A nanobody against a fungal cytidine deaminase

The starting design was a nanobody of 125 residues that used all three CDRs to sit on a loop-rich surface of cytidine deaminase from Physalacriaceae. All structures and binding effects described here were predicted, and none was measured. Numbering runs sequentially along each chain, not by an antibody scheme.

Target sequence: MSLSSAERDNLIRAAFEAKDKAYSRYSHFPVGAALLAQDGAIVQGCSVDNVSYVDTICAERVAIVKAVSDGITNFRALAITSNLFSAISPCGLCRQVLHEFCDPHMPILLIPSDYPSSDVKETTLGGLFPS

Starting nanobody: QVQLVESGGGSVQAGGSLRLSCAASGRTSSLDAMAWFRQAPGKERENVAVIDLIFDSPYYAESVKGRFTISRDNAKNTVYLQMNSLKPEDTAVYYCAAGEDYYHYFTIPEGYDYWGQGTQVTVSS

Folding the sequences together gives this model.
């Protein structure tokens, strides 16, 4: 399940593009995500804040919901970026939504905001459910 | 469900150091993040530092960046806050917090489900 260099670069770029579109009025914490579909399509999602806080939708969930609404349910990889210099894991709600559609061996790229200065942290969806 | 107990608070002169500990017990396997907040008299509770419990990735408030370090004991469900170069404005009750769903709101109290009782830190000039 490896990504080509071109696929990896395209997915990372798409995650940053998605972050630039985030609605972060309340959190001030924009997040971007990009899903690579089985057929090579890239589906972007950005975080969308809400005044209630709890109704905020994380970038990963936006990407999944958008993909599924378009009939895309098989994915090869996910990239996520934020404004942090360190990798940030998906929240519990996002991990549950990803688990519904994504193989536990699917690679997840956690991209620091200063990429390429800092390295991408790569894990799998299964790796986000530690014992 | 989850119980948090802070320790390590006390009095110190400006420029000094303290190390706070937060021991988590109960159903801790569901926790995604732990954090330190502080509250000075008459002020709102503010975030000091956060640690992602999956990757041990830290975040710091600008006012403490470079002076404070958050870390975790891998085996013991204990999170530490090493506070160096302390200033009188660091005087506050320090609270440990933990969350099961690590939200985009990791810098505000509403992002956390469990709280400790707090430990006093006093920095004299």
């Amino acid at each position: 399940m490896s990504l080509s260099s071109a696929e990896r670069d395209n997915l990372i770029r798409a995650a940053f593009e998605a972050k630039d579109k985030a609605y972060s009025r309340y959190s001030h914490f924009p997040v971007g995500a990009a899903l690579l579909a089985q057929d090579g399509a890239i589906v972007q999602g950005c975080s969308v804040d809400n005044v209630s806080y709890v109704d905020t939708i994380c970038a990963e969930r936006v990407a999944i919901v958008k993909a599924v609404s378009d009939g895309i349910t098989n994915f090869r990889a996910l990239a996520i970026t934020s404004n942090l210099f360190s990798a940030i894991s998906p929240c519990g709600l996002c991990r549950q939504v990803l688990h519904e559609f994504c193989d536990p061996h699917m690679p997840i790229l956690l991209i620091p905001s200063d990429y390429p200065s800092s390295d991408v942290k790569e894990t799998t969806l299964g790796g986000l459910f530690p014992s | 469900q989850v119980q948090l107990v802070e320790s390590g608070g006390g009095s110190v002169q400006a420029g000094g150091s303290l190390r706070l500990s937060c021991a988590a017990s109960g159903r801790t396997s569901s926790l995604d993040a732990m954090a330190w907040f502080r509250q000075a008299p008459g002020k709102e509770r503010e975030n000091v530092a956060v640690i992602d419990l999956i990757f041990d990735s830290p975040y710091y408030a600008e006012s403490v960046k470079g002076r404070f370090t958050i870390s975790r004991d891998n085996a013991k469900n204990t999170v530490y806050l090493q506070m160096n170069s302390l200033k009188p404005e660091d005087t506050a009750v320090y609270y440990c917090a933990a969350g099961e769903d690590y939200y985009h709101y990791f810098t505000i109290p509403e992002g956390y489900d469990y709280w400790g009782q707090g430990t006093q830190v006093t920095v004299s000039s």

In CDR1, D32 formed a salt bridge with target R95. CDR2 lay along the target loop from L84 to S89, while CDR3 set several aromatic rings against target F29, Y53, T56 and their neighbours. This design was the first running best, and each variant was built on the running best and compared with it.

The first variant combined D52E in CDR2 with E110Y in CDR3, and computed binding went up. D52 had hydrogen-bonded to both the backbone and the side chain of target S89. The longer glutamate kept only the side-chain bond, and binder I54 lost its packing on S89. At position 110, tyrosine lay against target Y53, as glutamate had. A ring may suit that aromatic partner better than a carboxylate does, but neither mutation was tested alone. Both were carried forward.

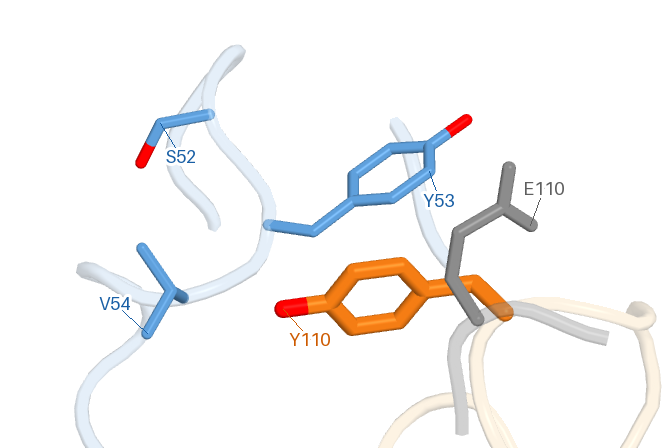
E110Y is shown near target S52, Y53 and V54, with the old side chain in gray, the new one in orange and the target's residues in blue. Only one of the repeated predictions is pictured each time, with dashes for its possible hydrogen bonds; the text follows the consensus of the predictions, so the two can differ.

Pairing H104G with F106Y in CDR3 decreased predicted affinity sharply. H104 had hydrogen-bonded to target S27 and D49 while resting on F29 and T56, and binder F106 had packed against target F29 and L84. The variant could not be placed reliably on the target, so its contacts are unknown, although glycine clearly has no side chain to do the histidine's work. The pair was dropped.

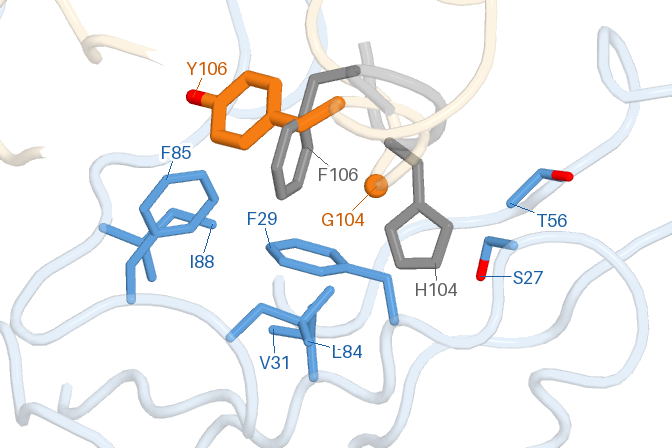
H104G and F106Y are shown with target S27, F29, T56 and L84.

P58I, in CDR2, scored below the running best. The proline's backbone had hydrogen-bonded to target S86, whereas isoleucine only grazed that residue. A new bond from binder D101 to the backbone of target G92 did not make up the difference. Proline restricts the backbone and may have held this stretch in a useful shape. It stayed.

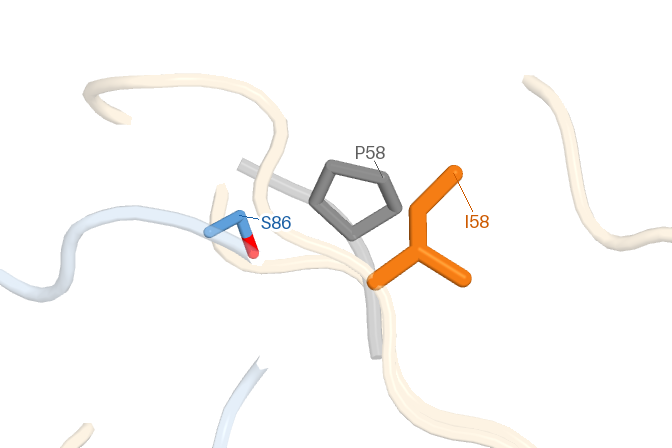
P58I is shown beside target S86.

With F106Y alone, computed binding went down. Phenylalanine had reached both F29 and L84 on the target, while tyrosine kept only F29, perhaps because its hydroxyl was poorly suited to these nonpolar neighbours. The mutation was not kept. Since the loss was smaller than when H104G accompanied it, removing the histidine had probably carried a cost of its own.

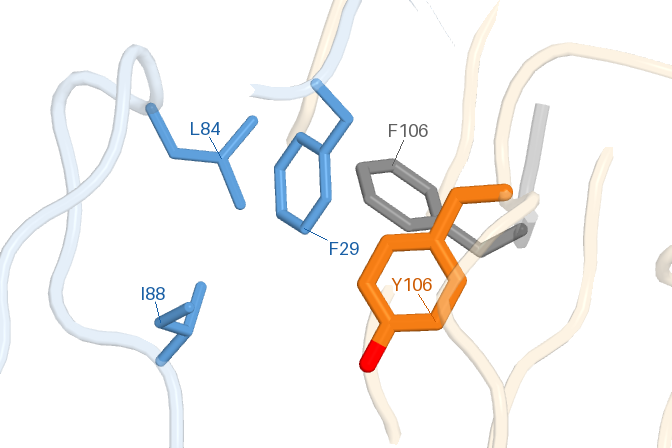
F106Y is shown among target F29, L84 and I88.

Y102H together with F106L also decreased predicted affinity. Y102 had just brushed target C91, and histidine found no lasting partner, while leucine at 106 held target F29 but not L84. Binder Y103 and H104 gained packing on target C58, but H104 let go of target S27 and F29, and binder D32 lost its salt bridge. These scattered changes cannot be assigned to either mutation, and both were set aside.

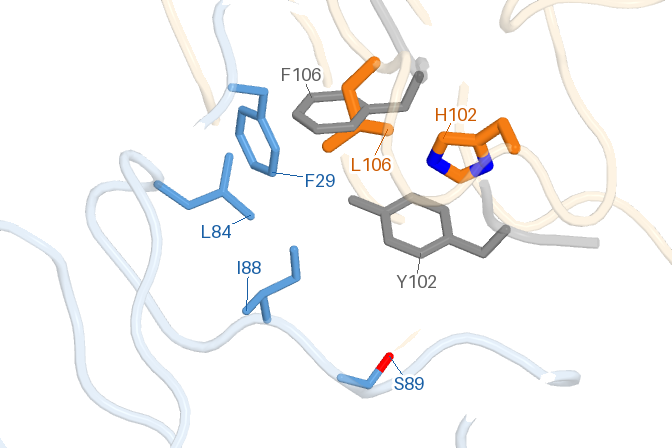
Y102H and F106L are shown with target F29, L84, I88 and S89.

The variant carrying Y105H and F106M scored far below the running best and was discarded. Y105 had nestled among target Y26, S27, Y53 and T56, with a hydrogen bond to T56, and binder F106 had covered target F29 and L84. No dependable bound arrangement emerged for the replacements. Giving up two adjacent large rings plausibly removed too much of the surface that fitted the target.

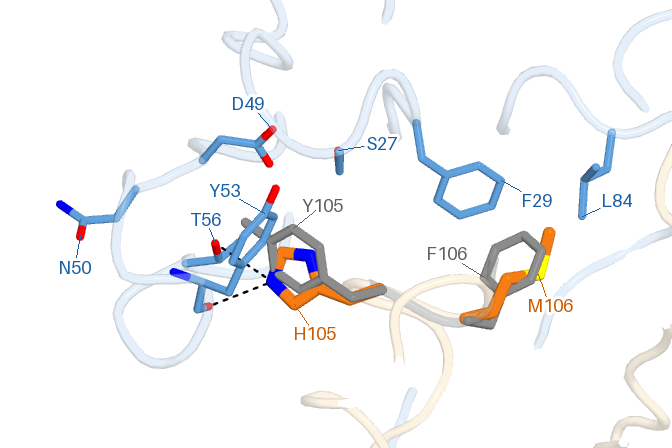
Y105H and F106M are shown with target S27, F29, Y53, T56 and L84.

F55I, in CDR2, increased predicted affinity. Phenylalanine had stretched across target S89, L110, K121, T123 and L128. Isoleucine kept S89 and K121 and exchanged the others for A87 and I88 in the target loop, while its binder neighbour I54 gained packing on target S89 and R95. A shorter, branched hydrophobic side chain may have let CDR2 settle more snugly against that loop. F55I joined D52E and E110Y in the running best.

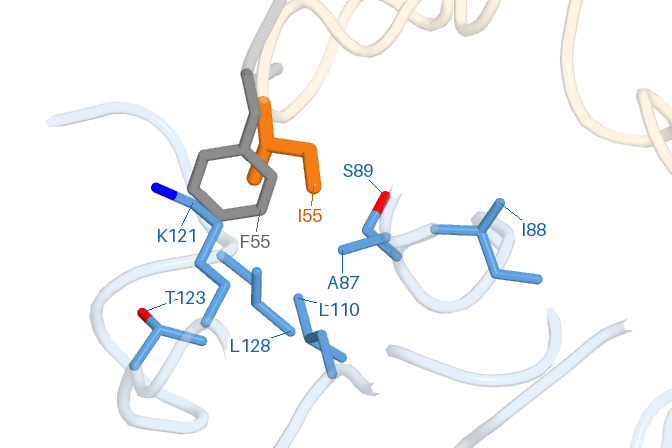
F55I is shown with target A87, I88, S89, L110, K121, T123 and L128.

Computed binding went down steeply with Y105M. Methionine still touched target S27, Y53 and T56, but lacked the tyrosine's contact with Y26 and its hydrogen bond to T56. Binder H104 also lost its bonds to target S27 and D49, and binder Y110 traded a bond to the backbone of target V54 for simple packing. The tyrosine's ring and hydroxyl seemed to support the polar contacts around them, and Y105 was retained.

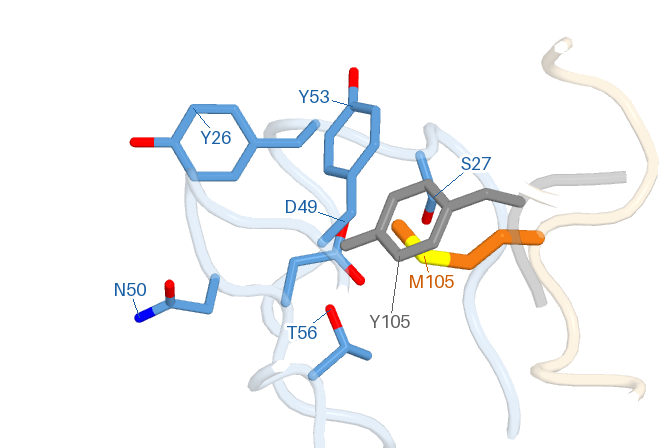
Y105M is shown among target Y26, S27, D49, Y53 and T56.

D32K in CDR1, combined with Y110H in CDR3, brought a large decrease in predicted affinity. Aspartate had bonded to the backbone of target G92 and paired with R95, whereas lysine, positive like the arginine, hardly reached R95. Histidine at 110 stayed on target Y53 without the bond to V54, and binder I54 came off target S89. Charge reversal is a likely contributor, though it was not tested separately. Neither mutation was kept.

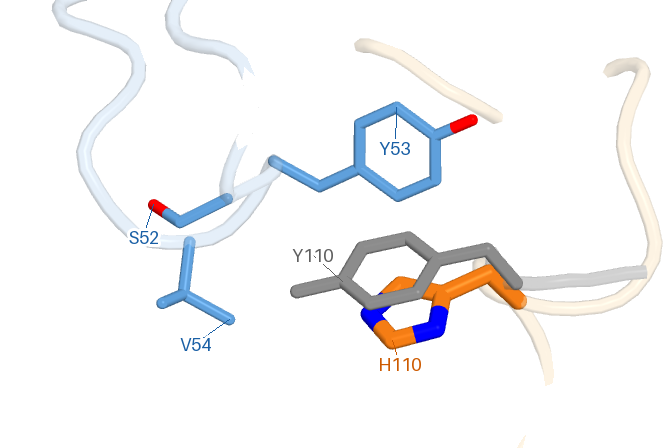
Y110H is shown beside target S52, Y53 and V54.

S57G, in CDR2, scored far below the running best. Serine had hydrogen-bonded to target S86 and the backbone of A87, and with glycine the nanobody had no trustworthy position on the target. Glycine removes the hydroxyl and loosens the backbone, and either effect could have unsettled CDR2. The serine remained.

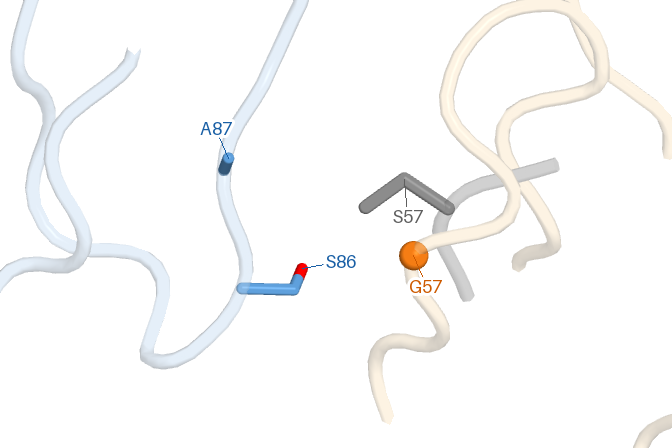
S57G is shown next to target S86 and A87.

When I108T and Y110H were made together, computed binding went down. Both original side chains had leaned on target Y53. The smaller, more polar threonine made no persistent contact, and histidine again kept Y53 but missed the backbone of V54. Thinner coverage of this target loop may explain the decrease, and the pair was left behind.

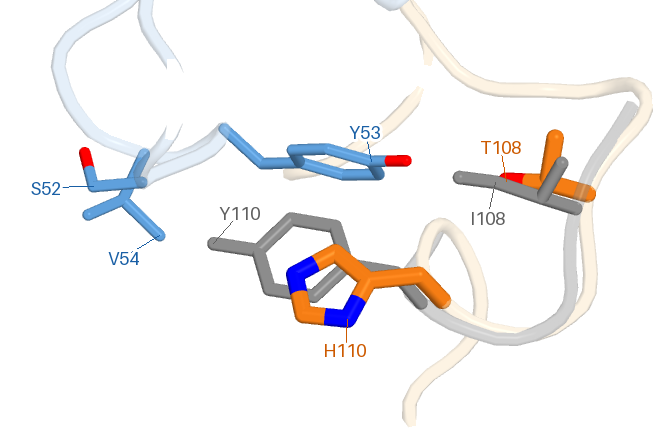
I108T and Y110H are shown with target S52, Y53 and V54.

Predicted affinity decreased greatly with Y103H and Y110L. Binder position 103 made only glancing contact either way, with target C91 before and with C58 and C91 after. Leucine at 110 packed against target Y53 but had no hydroxyl to offer V54. Binder H104 gained packing on target V31 and C58 and lost its bonds to S27 and D49, while binder Y105 lost target Y26. The cost may therefore have come partly from a rearranged CDR3. The running best was unchanged.

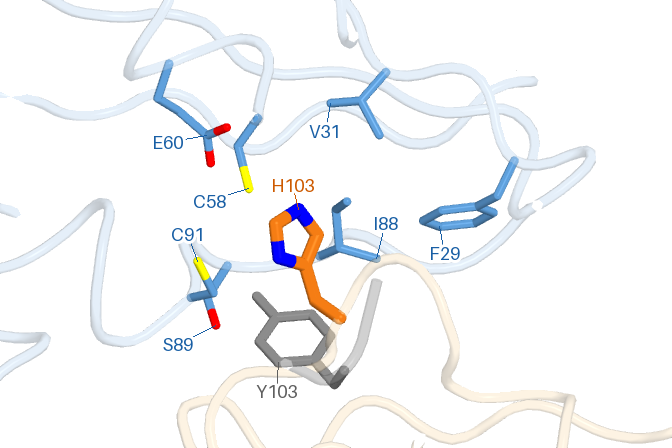
Y103H is shown with target residues including C58, I88, S89 and C91.

I55A sent computed binding far down. Isoleucine had packed against target A87, I88, S89 and K121, and alanine was left with only a hydrogen bond from its backbone to K121. Taken with F55I, this suggests that the site favoured a compact side chain but still needed enough hydrophobic bulk to fill it. I55 stayed.

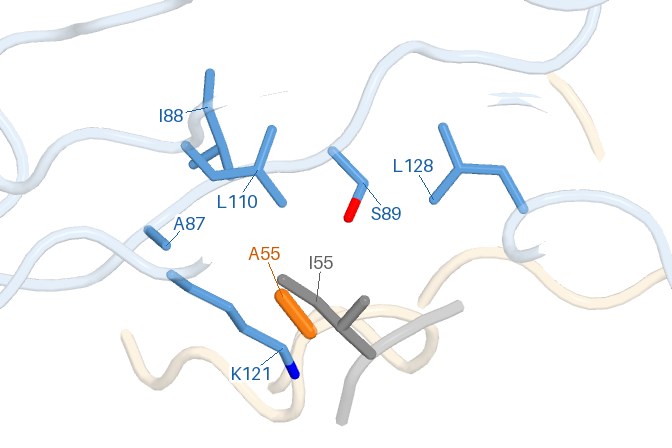
I55A is shown with target A87, I88, S89 and K121.

The combination of Y59I in CDR2 and Y102F in CDR3 scored above the running best. Isoleucine at 59 rested on target L84, as tyrosine had. Y102 had no stable target contact at this stage, whereas phenylalanine packed against target T56. Shedding the hydroxyl may have let the ring settle there, although Y59I could also have contributed. Both mutations were carried forward.

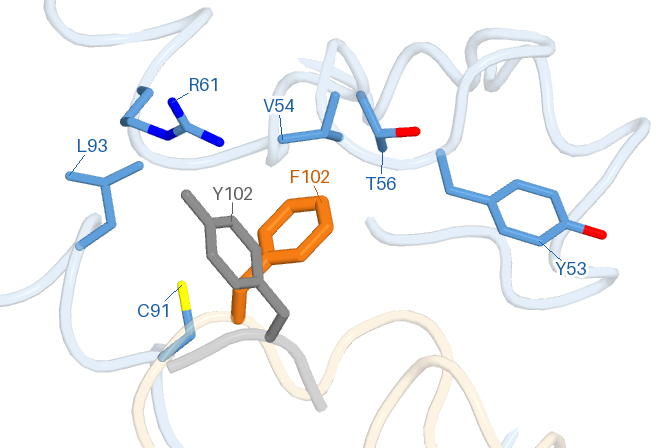
Y102F is shown with target Y53, V54, T56, R61, C91 and L93.

F102Q decreased predicted affinity by a wide margin and was not kept. Glutamine left target T56 for G92 and L93, hydrogen-bonding to the L93 backbone. Binder Y103 gained packing on target V54 and L93. Binder H104 gained a bond to the backbone of target C91, but lost its bonds to S27 and D49 and its packing on T56. The new contacts apparently did not repay the loss of the ring and the disturbance of H104.

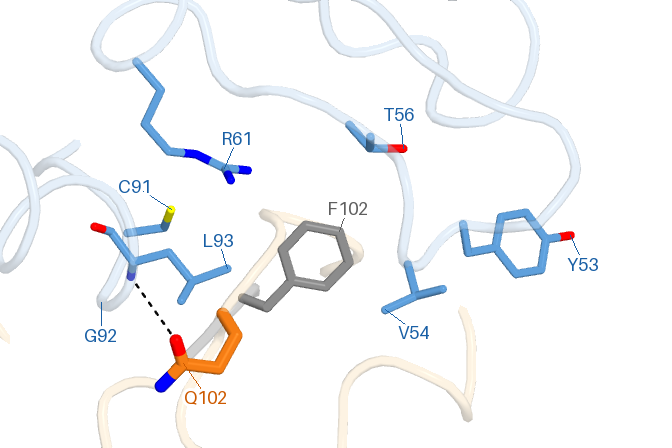
F102Q is shown with target V54, T56, C91, G92 and L93.

The best design overall thus carried D52E, F55I, Y59I, Y102F and E110Y. Its computed binding was far above that of the starting design, and its interface was predicted with confidence.

Final nanobody: QVQLVESGGGSVQAGGSLRLSCAASGRTSSLDAMAWFRQAPGKERENVAVIELIIDSPIYAESVKGRFTISRDNAKNTVYLQMNSLKPEDTAVYYCAAGEDFYHYFTIPYGYDYWGQGTQVTVSS

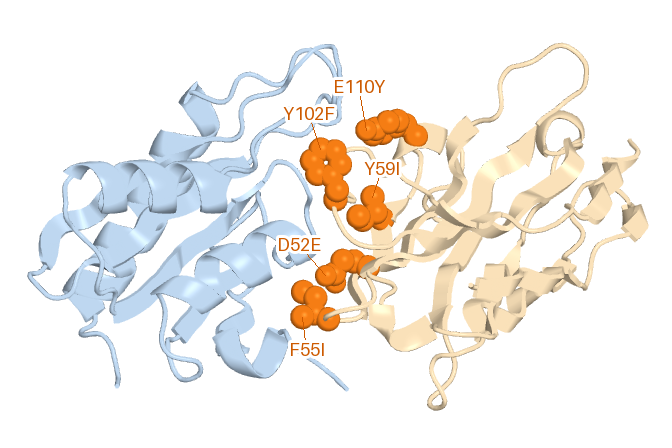
The final complex is shown with the target in pale blue, the binder in pale orange and the side chains that differ from the start as orange spheres.

For this target, the predictions favoured an aromatic CDR3 with well-placed polar groups. Binder H104 bonded to target S27 and D49, and binder Y105 to target T56. Nonpolar rings at binder positions 102 and 106 met target T56 and F29, respectively. Binder I108 and Y110 covered target Y53, with the tyrosine also bonding to the V54 backbone, and in the final design binder Y103 lay along target I88 to C91.

In CDR2, the predictions favoured branched hydrophobic side chains at 54, 55 and 59, with direct evidence only at 55, alongside hydrogen bonds from E52, S57 and P58 to the target loop from S86 to S89. In CDR1, they favoured keeping an acidic residue at 32 opposite target R95. They argued against glycine at binder position 57 or 104, alanine at 55, isoleucine at 58, and the replacements tried for F102, Y105 and F106. Lysine at 32, threonine at 108 and histidine or leucine at 110 were disfavoured too, though only in pairs. Added contacts were a poor guide by themselves, since computed binding went down whenever they came at the expense of the hydrogen bond between binder H104 and target S27.